Designing a minibinder for the CBS-domain-containing protein of Methanopyrus kandleri

Target sequence: MPERLYVRDYMVVGVAQVRMTDTVRDAVREMARAGVHGLAVVGLDGELVGVLEEEHIMDLVVERRGDWADILETPVEKVMNPEPAIV

Starting binder, 92 residues: MSPEEKKIRKRLIRELKELYEEAKELKEEVEESGIDREIKEELVDELAIILHTLQMLYNFFMRNEGPGEVIEKYIKFLRRDLKEVEEIFRAN

A model of the two together, with the target as the first chain:
């Protein structure tokens, strides 16, 4: 059978999430708290607007010439994948 | 990867592991301390961020053989962050 694109457990009860207006710092904190490597990103009304994975953060780390503090203060919406998983 | 680059990479991975253990030990010490609860929570929060970031760096470079210059740069940033947390802890 063909494999389906998964909605990761981000949308299930207990799935870790952050708001699009939160920072990478907030996201790393939530990943650490929940023991996860990716987060659902929600908008102002709680709607899914994207997915933030550690790889997205590491892409910034590799590209950025600035320090870690600048990366930490970057809004999640600027780093996330805005194409949410198929529901 | 050249033999010299392999040596540098191994050293940097070891430094990541050592820094992780240092941060973990400081976090345990802060958690067990009698300092003000609000300060303790803030320091533990910062240490959790440092620890998770070290884990992300380690995992990334173990999988992708990323450039050692990037690893070295972020080890320096995180060592500064850890030292700052420790200084705040000792002052309280």
């Amino acid at each position: 059978m063909p494999e389906r694109l998964y909605v990761r457990d981000y949308m299930v009860v207990g799935v870790a999430q952050v708001r699009m207006t939160d920072t990478v710092r907030d996201a790393v904190r939530e990943m650490a708290r929940a023991g996860v490597h990716g987060l659902a990103v929600v908008g102002l009304d709680g709607e899914l607007v994207g997915v933030l994975e550690e790889e997205h953060i590491m892409d910034l780390v590799v590209e950025r010439r600035g320090d870690w503090a600048d990366i930490l203060e970057t809004p999640v919406e600027k780093v996330m994948n805005p194409e949410p998983a198929i529901v | 990867m050249s033999p010299e680059e392999k040596k540098i990479r191994k050293r940097l991975i070891r430094e990541l592991k050592e820094l992780y253990e240092e941060a973990k030990e400081l976090k345990e010490e802060v958690e067990e301390s009698g300092i003000d609860r609000e300060i303790k929570e803030e320091l533990v929060d910062e240490l959790a961020i440092i620890l998770h970031t070290l884990q992300m760096l380690y995992n990334f470079f173990m999988r992708n053989e990323g450039p050692g210059e990037v690893i070295e740069k972020y080890i320096k940033f995180l060592r500064r962050d850890l030292k700052e947390v420790e200084e705040i802890f000792r002052a309280n």

All structures and binding outcomes here came from a model, and none was measured.

Round 1 gave the binder arginine in place of Ala48, tyrosine in place of His52, histidine in place of Tyr74 and alanine in place of Leu82. Predicted engagement with the target faded sharply. Tyr52, in the second helix, kept the histidine's contacts and added hydrogen bonds to target Val36 and His37, while His74, in the third, lost target Ile71. Positions 48 and 82 made little or no contact. The contacts did not explain so large a drop, and the starting design remained the incumbent.

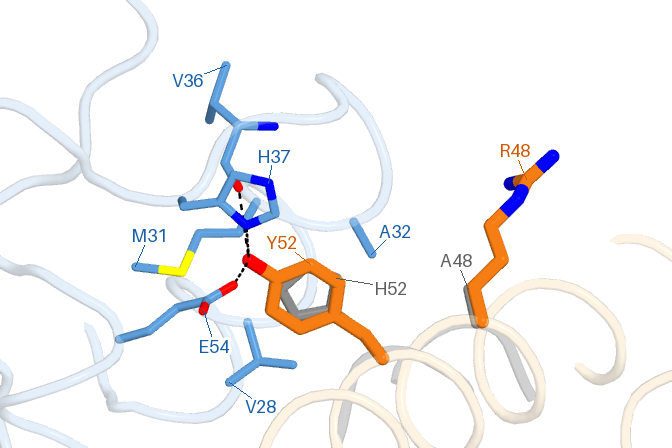
Binder His52 to tyrosine and Ala48 to arginine near target Val28, Met31, Ala32, Val36, His37 and Glu54, with old side chains gray, new ones orange and target residues blue. Throughout, dashed lines are the polar contacts of just the one model drawn; the discussion ignores those that don't recur across predictions.

Round 2 tried arginine in place of Phe60 and glutamine in place of Phe77. The binder was predicted to bind about equally well, so the incumbent stayed. Arg60 lost target Val62 but kept Met58 and formed a salt bridge with Asp59. Gln77 traded packing against target Asp67 and Trp68 for a hydrogen bond to the Trp68 backbone. Polar gains may have offset the lost packing.

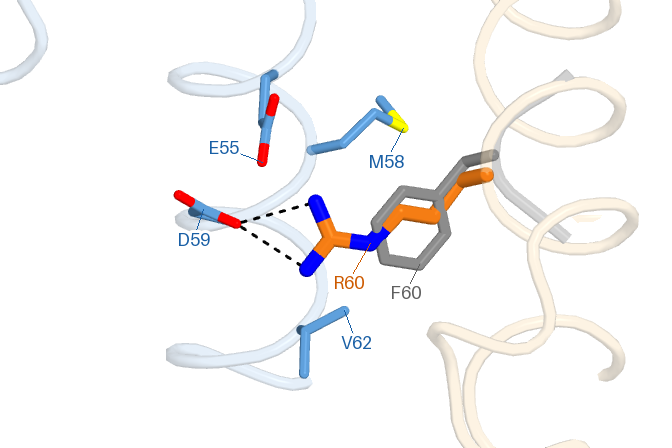
Binder Phe60 to arginine, with target Met58, Asp59 and Val62.

Round 3 put phenylalanine in place of Leu57 and glutamate in place of Lys73. The model expected improved binding, and this became the incumbent. Leu57, in the second helix, had reached only target Met58, whereas the ring also reached Val61 and Trp68. Binder Phe61 gained contact with target Met58 too. Glu73 gave up the lysine's backbone hydrogen bonds to target Arg65 and Gly66, so fuller hydrophobic packing was the likelier source of the gain.

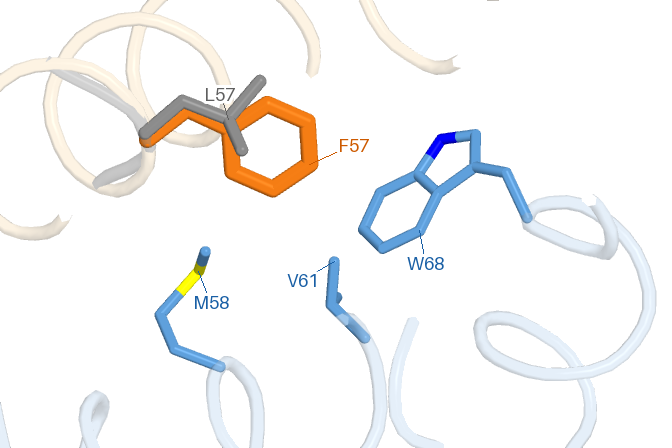
Binder Leu57 to phenylalanine, with target Met58, Val61 and Trp68.

Round 4 used aspartate in place of His52 and valine in place of Thr53. Predicted binding went down steeply. His52 had lain against target Val28, Met31 and Ala32 and hydrogen-bonded to Glu54, while Asp52 only grazed the surface. Val53 still met target Trp68, but binder Asp45 lost its salt bridge to target Arg29. A short, negative side chain probably suited neither the nonpolar patch nor the neighbouring glutamate.

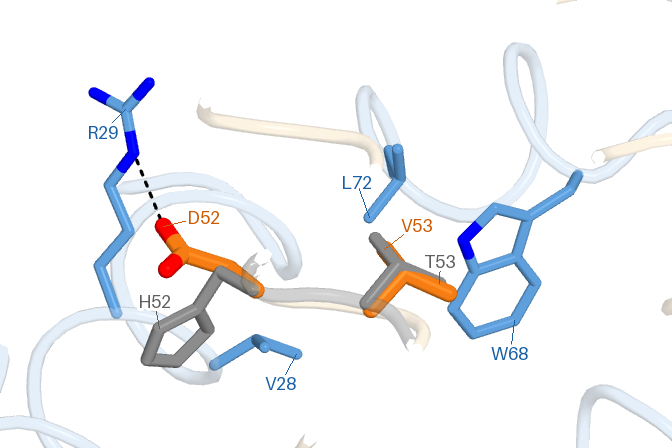
Binder His52 to aspartate and Thr53 to valine, the old binder overlaid on the new pose, with target Val28, Arg29 and Trp68.

Round 5 introduced alanine in place of Pro67, glutamine in place of Tyr74 and isoleucine in place of Phe77. Modelled recognition of the target was essentially intact, and the incumbent stayed. Gln74 lost target Trp68 and Ile71 but kept Val61 and hydrogen-bonded to the Gly66 backbone, perhaps in compensation. Ile77 still met target Trp68, and Ala67, in a loop, made no contact.

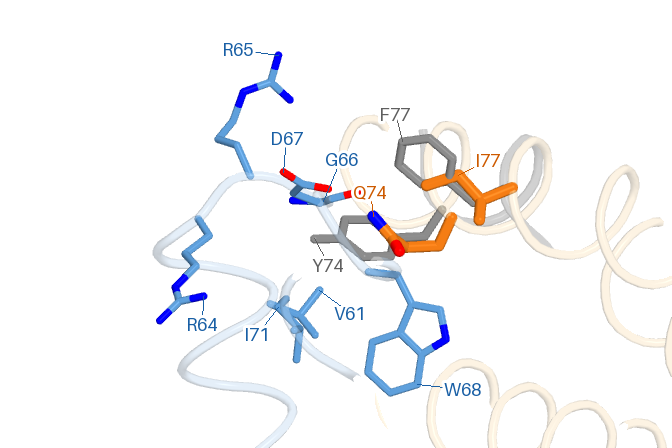
Binder Tyr74 to glutamine and Phe77 to isoleucine, with target Val61, Gly66, Trp68 and Ile71.

Round 6 combined phenylalanine in place of Ile49, aspartate in place of Glu69, leucine in place of Glu73 and methionine in place of Phe77. Against the incumbent, it likely lost on binding. Phe49 added target Val28 and Leu72 to the isoleucine's Arg25 and Arg29. Asp69 paired with target Arg65, Leu73 met Gly66 and Met77 kept Trp68. However, binder Asp45 lost target Arg29, which paired with binder Glu46 instead, so the ring may have disturbed its neighbours.

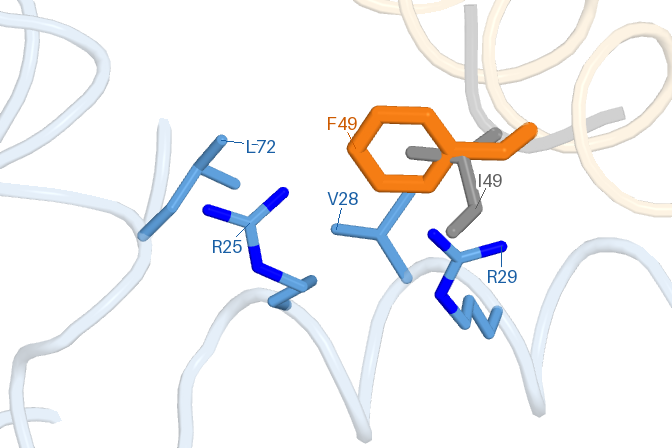
Binder Ile49 to phenylalanine, with target Arg25, Val28, Arg29 and Leu72.

Round 7 placed lysine in place of Glu38, phenylalanine in place of Pro67, leucine in place of Glu73 and methionine in place of Tyr74. Engagement likely remained steady, and nothing was carried forward. Met74 kept target Val61 and Trp68 and exchanged Ile71 for Gly66, suggesting that a flexible chain could cover much of the ring's site. Phe67 reached target Val62, but binder Phe57 lost target Val61. Lys38 and Leu73 made little or no contact.

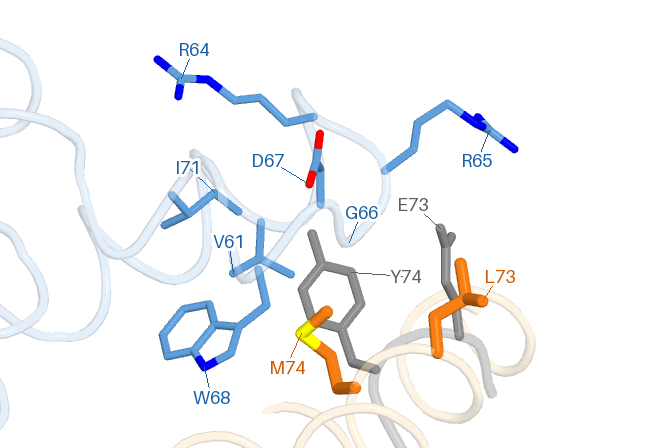
Binder Tyr74 to methionine and Glu73 to leucine, with target Val61, Arg65, Gly66 and Trp68.

Round 8 brought aspartate in place of Glu41, isoleucine in place of Ala48, lysine in place of Arg63 and tyrosine in place of Phe77. The binder was predicted to bind better and became the incumbent. Tyr77 extended from target Trp68 onto loop residues Gly66 and Asp67, where a ring with a polar tip plausibly fitted well. Binder Tyr74 also gained a hydrogen bond to the backbone of target Arg65. The other three swaps made little or no contact, though their effects were not separated.

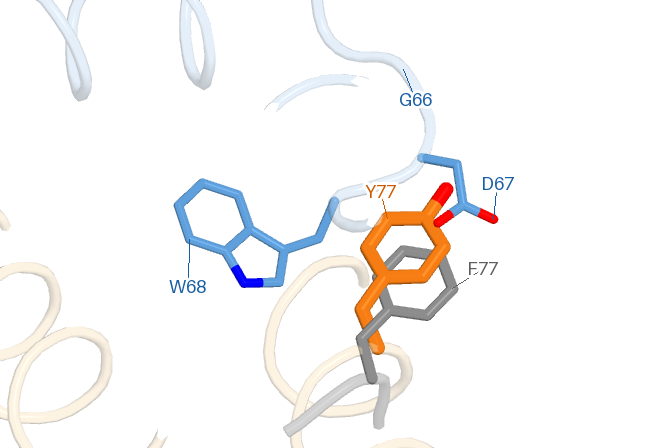
Binder Phe77 to tyrosine, with target Gly66, Asp67 and Trp68.

Round 9 tested leucine in place of Phe57 and histidine in place of Tyr74. The model expected greatly diminished binding. Leu57 retreated from target Val61 and Trp68 to Met58 alone. His74 lost target Ile71 and the backbone hydrogen bonds to Arg65 and Gly66, making one to Val61 instead. Both swaps shrank side chains on the same hydrophobic patch, probably leaving it underfilled.

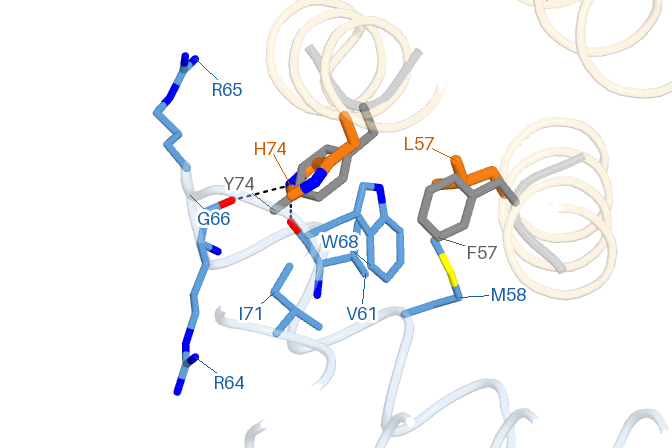
Binder Tyr74 to histidine and Phe57 to leucine, with target Met58, Val61, Trp68 and Ile71.

Round 10 had tryptophan in place of Ile49 and tyrosine in place of Phe57. Predicted binding fell heavily, and the model could not place the binder reliably. Tryptophan may have been too bulky beside target Arg25 and Arg29, or the hydroxyl unwelcome among Met58, Val61 and Trp68.

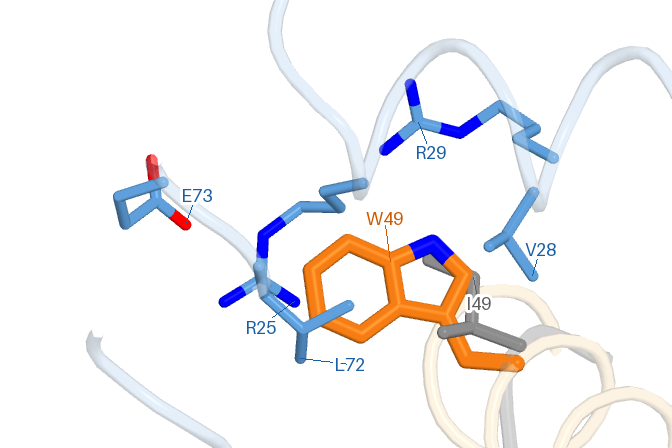
Binder Ile49 to tryptophan, overlaid on the earlier pose, with target Arg25, Val28, Arg29 and Leu72.

Round 11 took glutamine in place of Glu46, phenylalanine in place of Thr53, isoleucine in place of Phe60 and glutamate in place of Arg80. Modelled recognition was far poorer. Phe53 reached well beyond the threonine's contact with target Trp68, but binder Phe57 lost that tryptophan, suggesting crowding. Ile60 lost target Val62, and the swaps at 46 and 80 removed salt bridges to target Arg25 and Asp67.

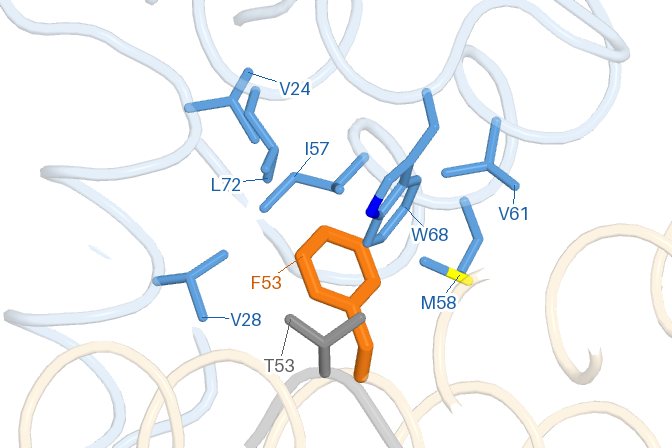
Binder Thr53 to phenylalanine, with target Val28, Ile57, Met58, Trp68 and Leu72.

Round 12 tried tyrosine in place of Asp45, isoleucine in place of His52 and valine in place of Thr53. It likely lost to the incumbent by a wide margin, and its placement was uncertain. The new side chains could supply neither Asp45's salt bridge to target Arg29 nor His52's hydrogen bond to target Glu54, which may have mattered.

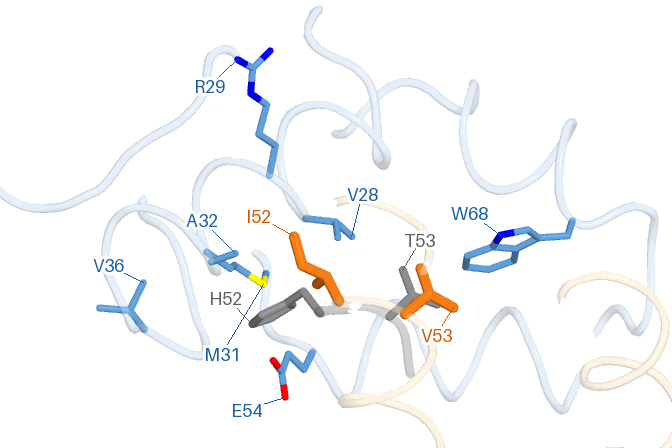
Binder His52 to isoleucine and Thr53 to valine, with target Val28, Met31, Ala32, Glu54 and Trp68.

Round 13 used glutamate in place of Asp45, valine in place of Ile49 and leucine in place of Phe57. Engagement likely faded markedly. Glu45 kept the salt bridge to target Arg29 but not the packing, Val49 only brushed the arginines that isoleucine had rested against, and Leu57 again reached just target Met58. Chemically conservative swaps apparently still left gaps.

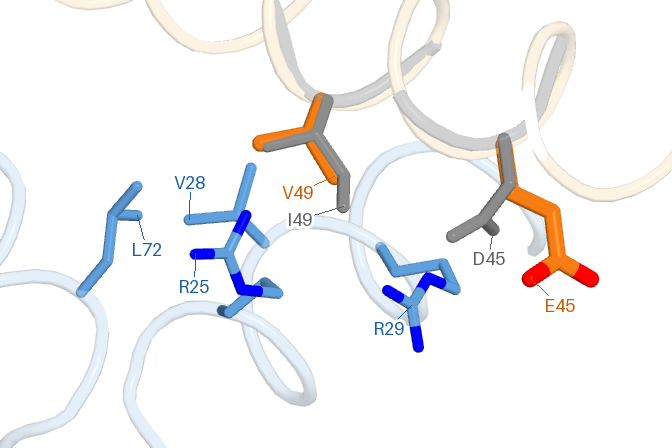
Binder Ile49 to valine and Asp45 to glutamate, with target Arg25, Val28, Arg29 and Leu72.

Round 14 put phenylalanine in place of His52, methionine in place of Glu69 and histidine in place of Tyr74. The binder was predicted to bind worse. Phe52 kept the nonpolar contacts and added target His37, but could not hydrogen-bond to Glu54. Binder positions 69 and 73 both lost salt bridges to target Arg65. His74 made extensive contact with the target's loop, while binder Tyr77 lost target Trp68. Those losses apparently outweighed the gains.

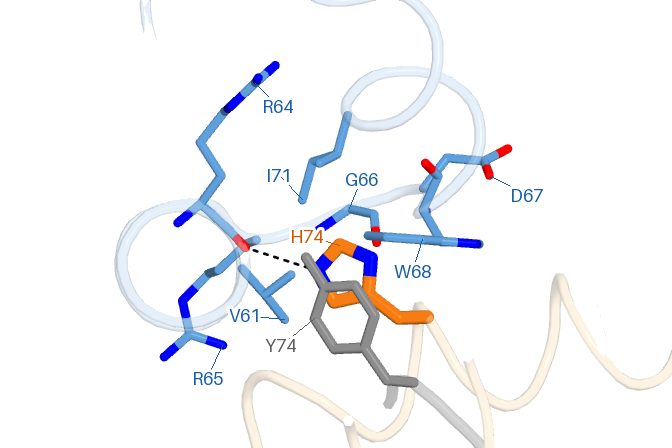
Binder Tyr74 to histidine, with target Val61, Arg64, Gly66, Asp67, Trp68 and Ile71.

Round 15 introduced aspartate in place of Phe60 and methionine in place of Asp81. The model expected much weaker binding. Asp60 lost target Val62, and binder Met56 and Phe61 lost target Met58, while Met81 only skimmed target Trp68 and Leu72. Arginine at 60 had been tolerated, so the trouble was plausibly a short side chain bringing negative charge near target Asp59.

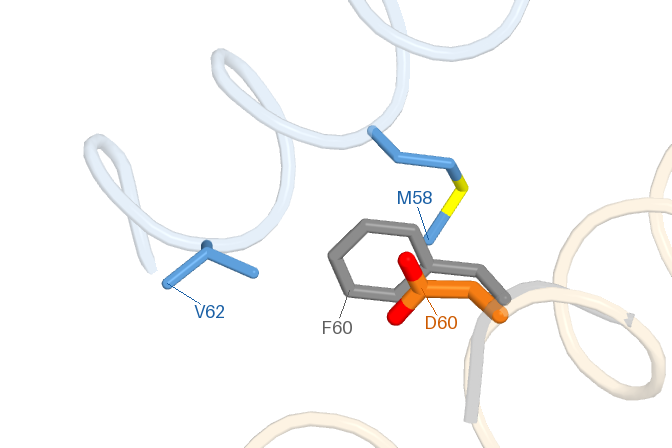
Binder Phe60 to aspartate, with target Met58 and Val62.

Round 16 combined arginine in place of Glu46, asparagine in place of Thr53 and isoleucine in place of Phe60. Predicted binding dropped sharply, with no dependable pose. Arg46 put a positive charge where glutamate had paired with target Arg25, a possible source of repulsion, and the other swaps altered residues that had met target Trp68, Met58 and Val62.

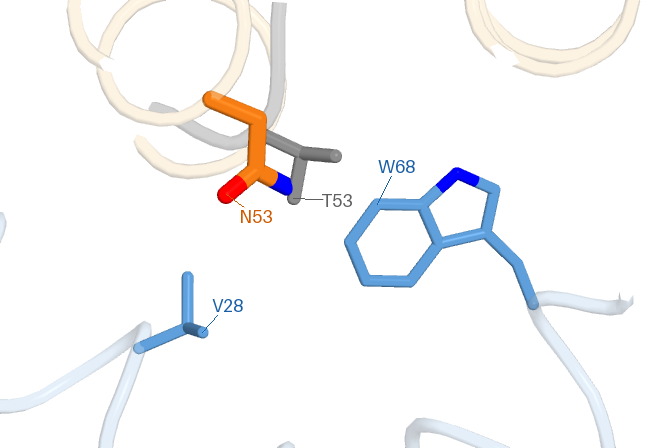
Binder Thr53 to asparagine, with target Val28 and Trp68.

Round 17 brought tyrosine in place of Ile49, arginine in place of Met56, threonine in place of Tyr74 and arginine in place of Tyr77. Modelled recognition was much poorer, and the pose again uncertain. Met56 had lain against target Glu54, Ile57 and Met58, and both tyrosines against Trp68. Replacing so much nonpolar surface at once probably undermined the interface.

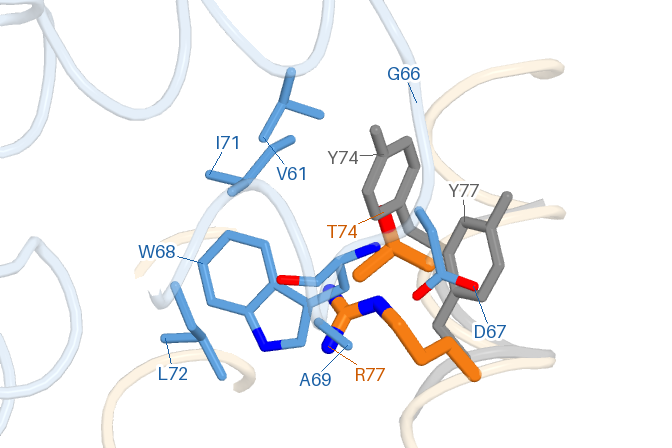
Binder Tyr77 to arginine and Tyr74 to threonine, overlaid on the earlier pose, with target Val61, Gly66, Asp67, Trp68 and Ile71.

Round 18 tested tyrosine in place of Glu69, tryptophan in place of Tyr74 and asparagine in place of Tyr77. It likely fell far behind the incumbent on binding. Trp74 spread across the target's loop but made none of the tyrosine's backbone hydrogen bonds, and binder Phe57 lost target Trp68. Asn77 lost all steady contact, and Tyr69 lost the salt bridge to target Arg65. One broader ring apparently could not repay those losses.

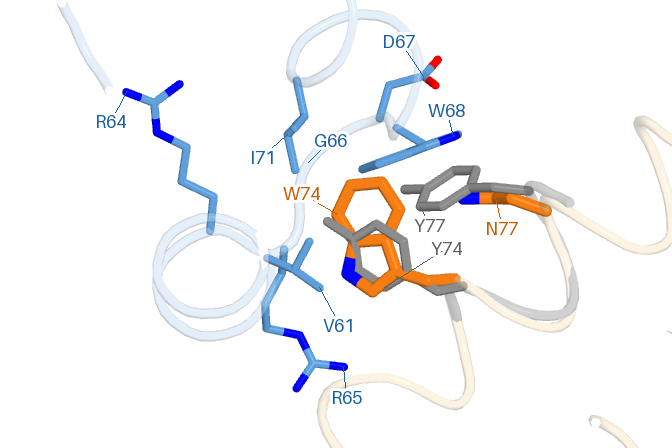
Binder Tyr74 to tryptophan and Tyr77 to asparagine, with target Val61, Arg65, Gly66, Asp67 and Trp68.

Round 19 had isoleucine in place of Lys6, lysine in place of Glu28 and tyrosine in place of Pro67. Predicted engagement intensified, making this the incumbent. Tyr67 reached from its loop to target Val62, which proline had not touched. The other swaps, in the first helix, made no contact. Phenylalanine had also reached that valine in round 7 with no net gain, so the new contact alone did not clearly explain the result.

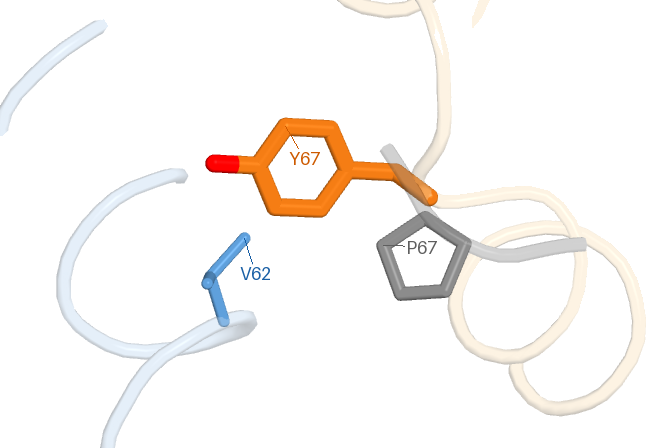
Binder Pro67 to tyrosine, with target Val62.

That design, carrying the swaps of rounds 3, 8 and 19, was the best overall, with a confidently modelled interface and predicted binding far better than at the start.

Final binder: MSPEEIKIRKRLIRELKELYEEAKELKKEVEESGIDREIKDELVDELIIILHTLQMFYNFFMKNEGYGEVIEEYIKYLRRDLKEVEEIFRAN

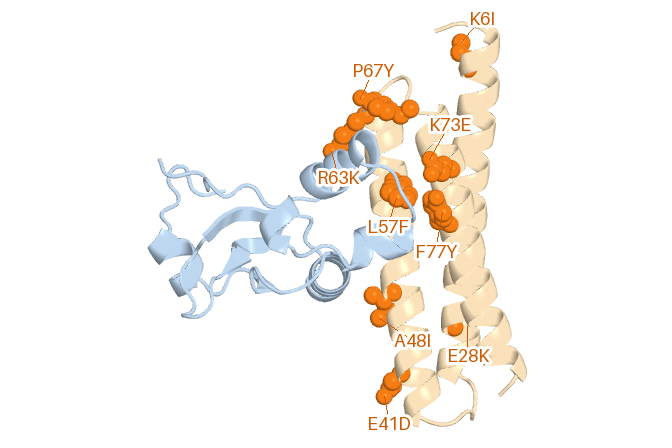
The final complex, with the target pale blue, the binder pale orange and side chains that differ from the start as orange spheres.

The predictions favored a well-filled hydrophobic patch around target Met58, Val61, Val62 and Trp68, covered by binder Met56, Phe57 and Phe60, with Tyr67 at the edge and a small Thr53 beside the tryptophan. They favored tyrosines at binder positions 74 and 77 along the target's Arg65 to Asp67 loop, although glutamine or methionine at 74 had been tolerated. Binder His52 offered both packing and a hydrogen bond to target Glu54, and Ile49 a mid-sized nonpolar fit. Around these, binder Asp45, Glu46, Glu73 and Arg80 paired with target Arg29, Arg25, Arg65 and Asp67, respectively.

Every variant that changed binder position 49, 52 or 53 was predicted to bind worse, as were those replacing Phe57, removing the acid at 45 or 46, or placing histidine at 74 or a short side chain at 60. Because swaps always came in groups, these preferences remained inferences. Overall, the predictions favored added packing that preserved neighbouring contacts over bulk that displaced them.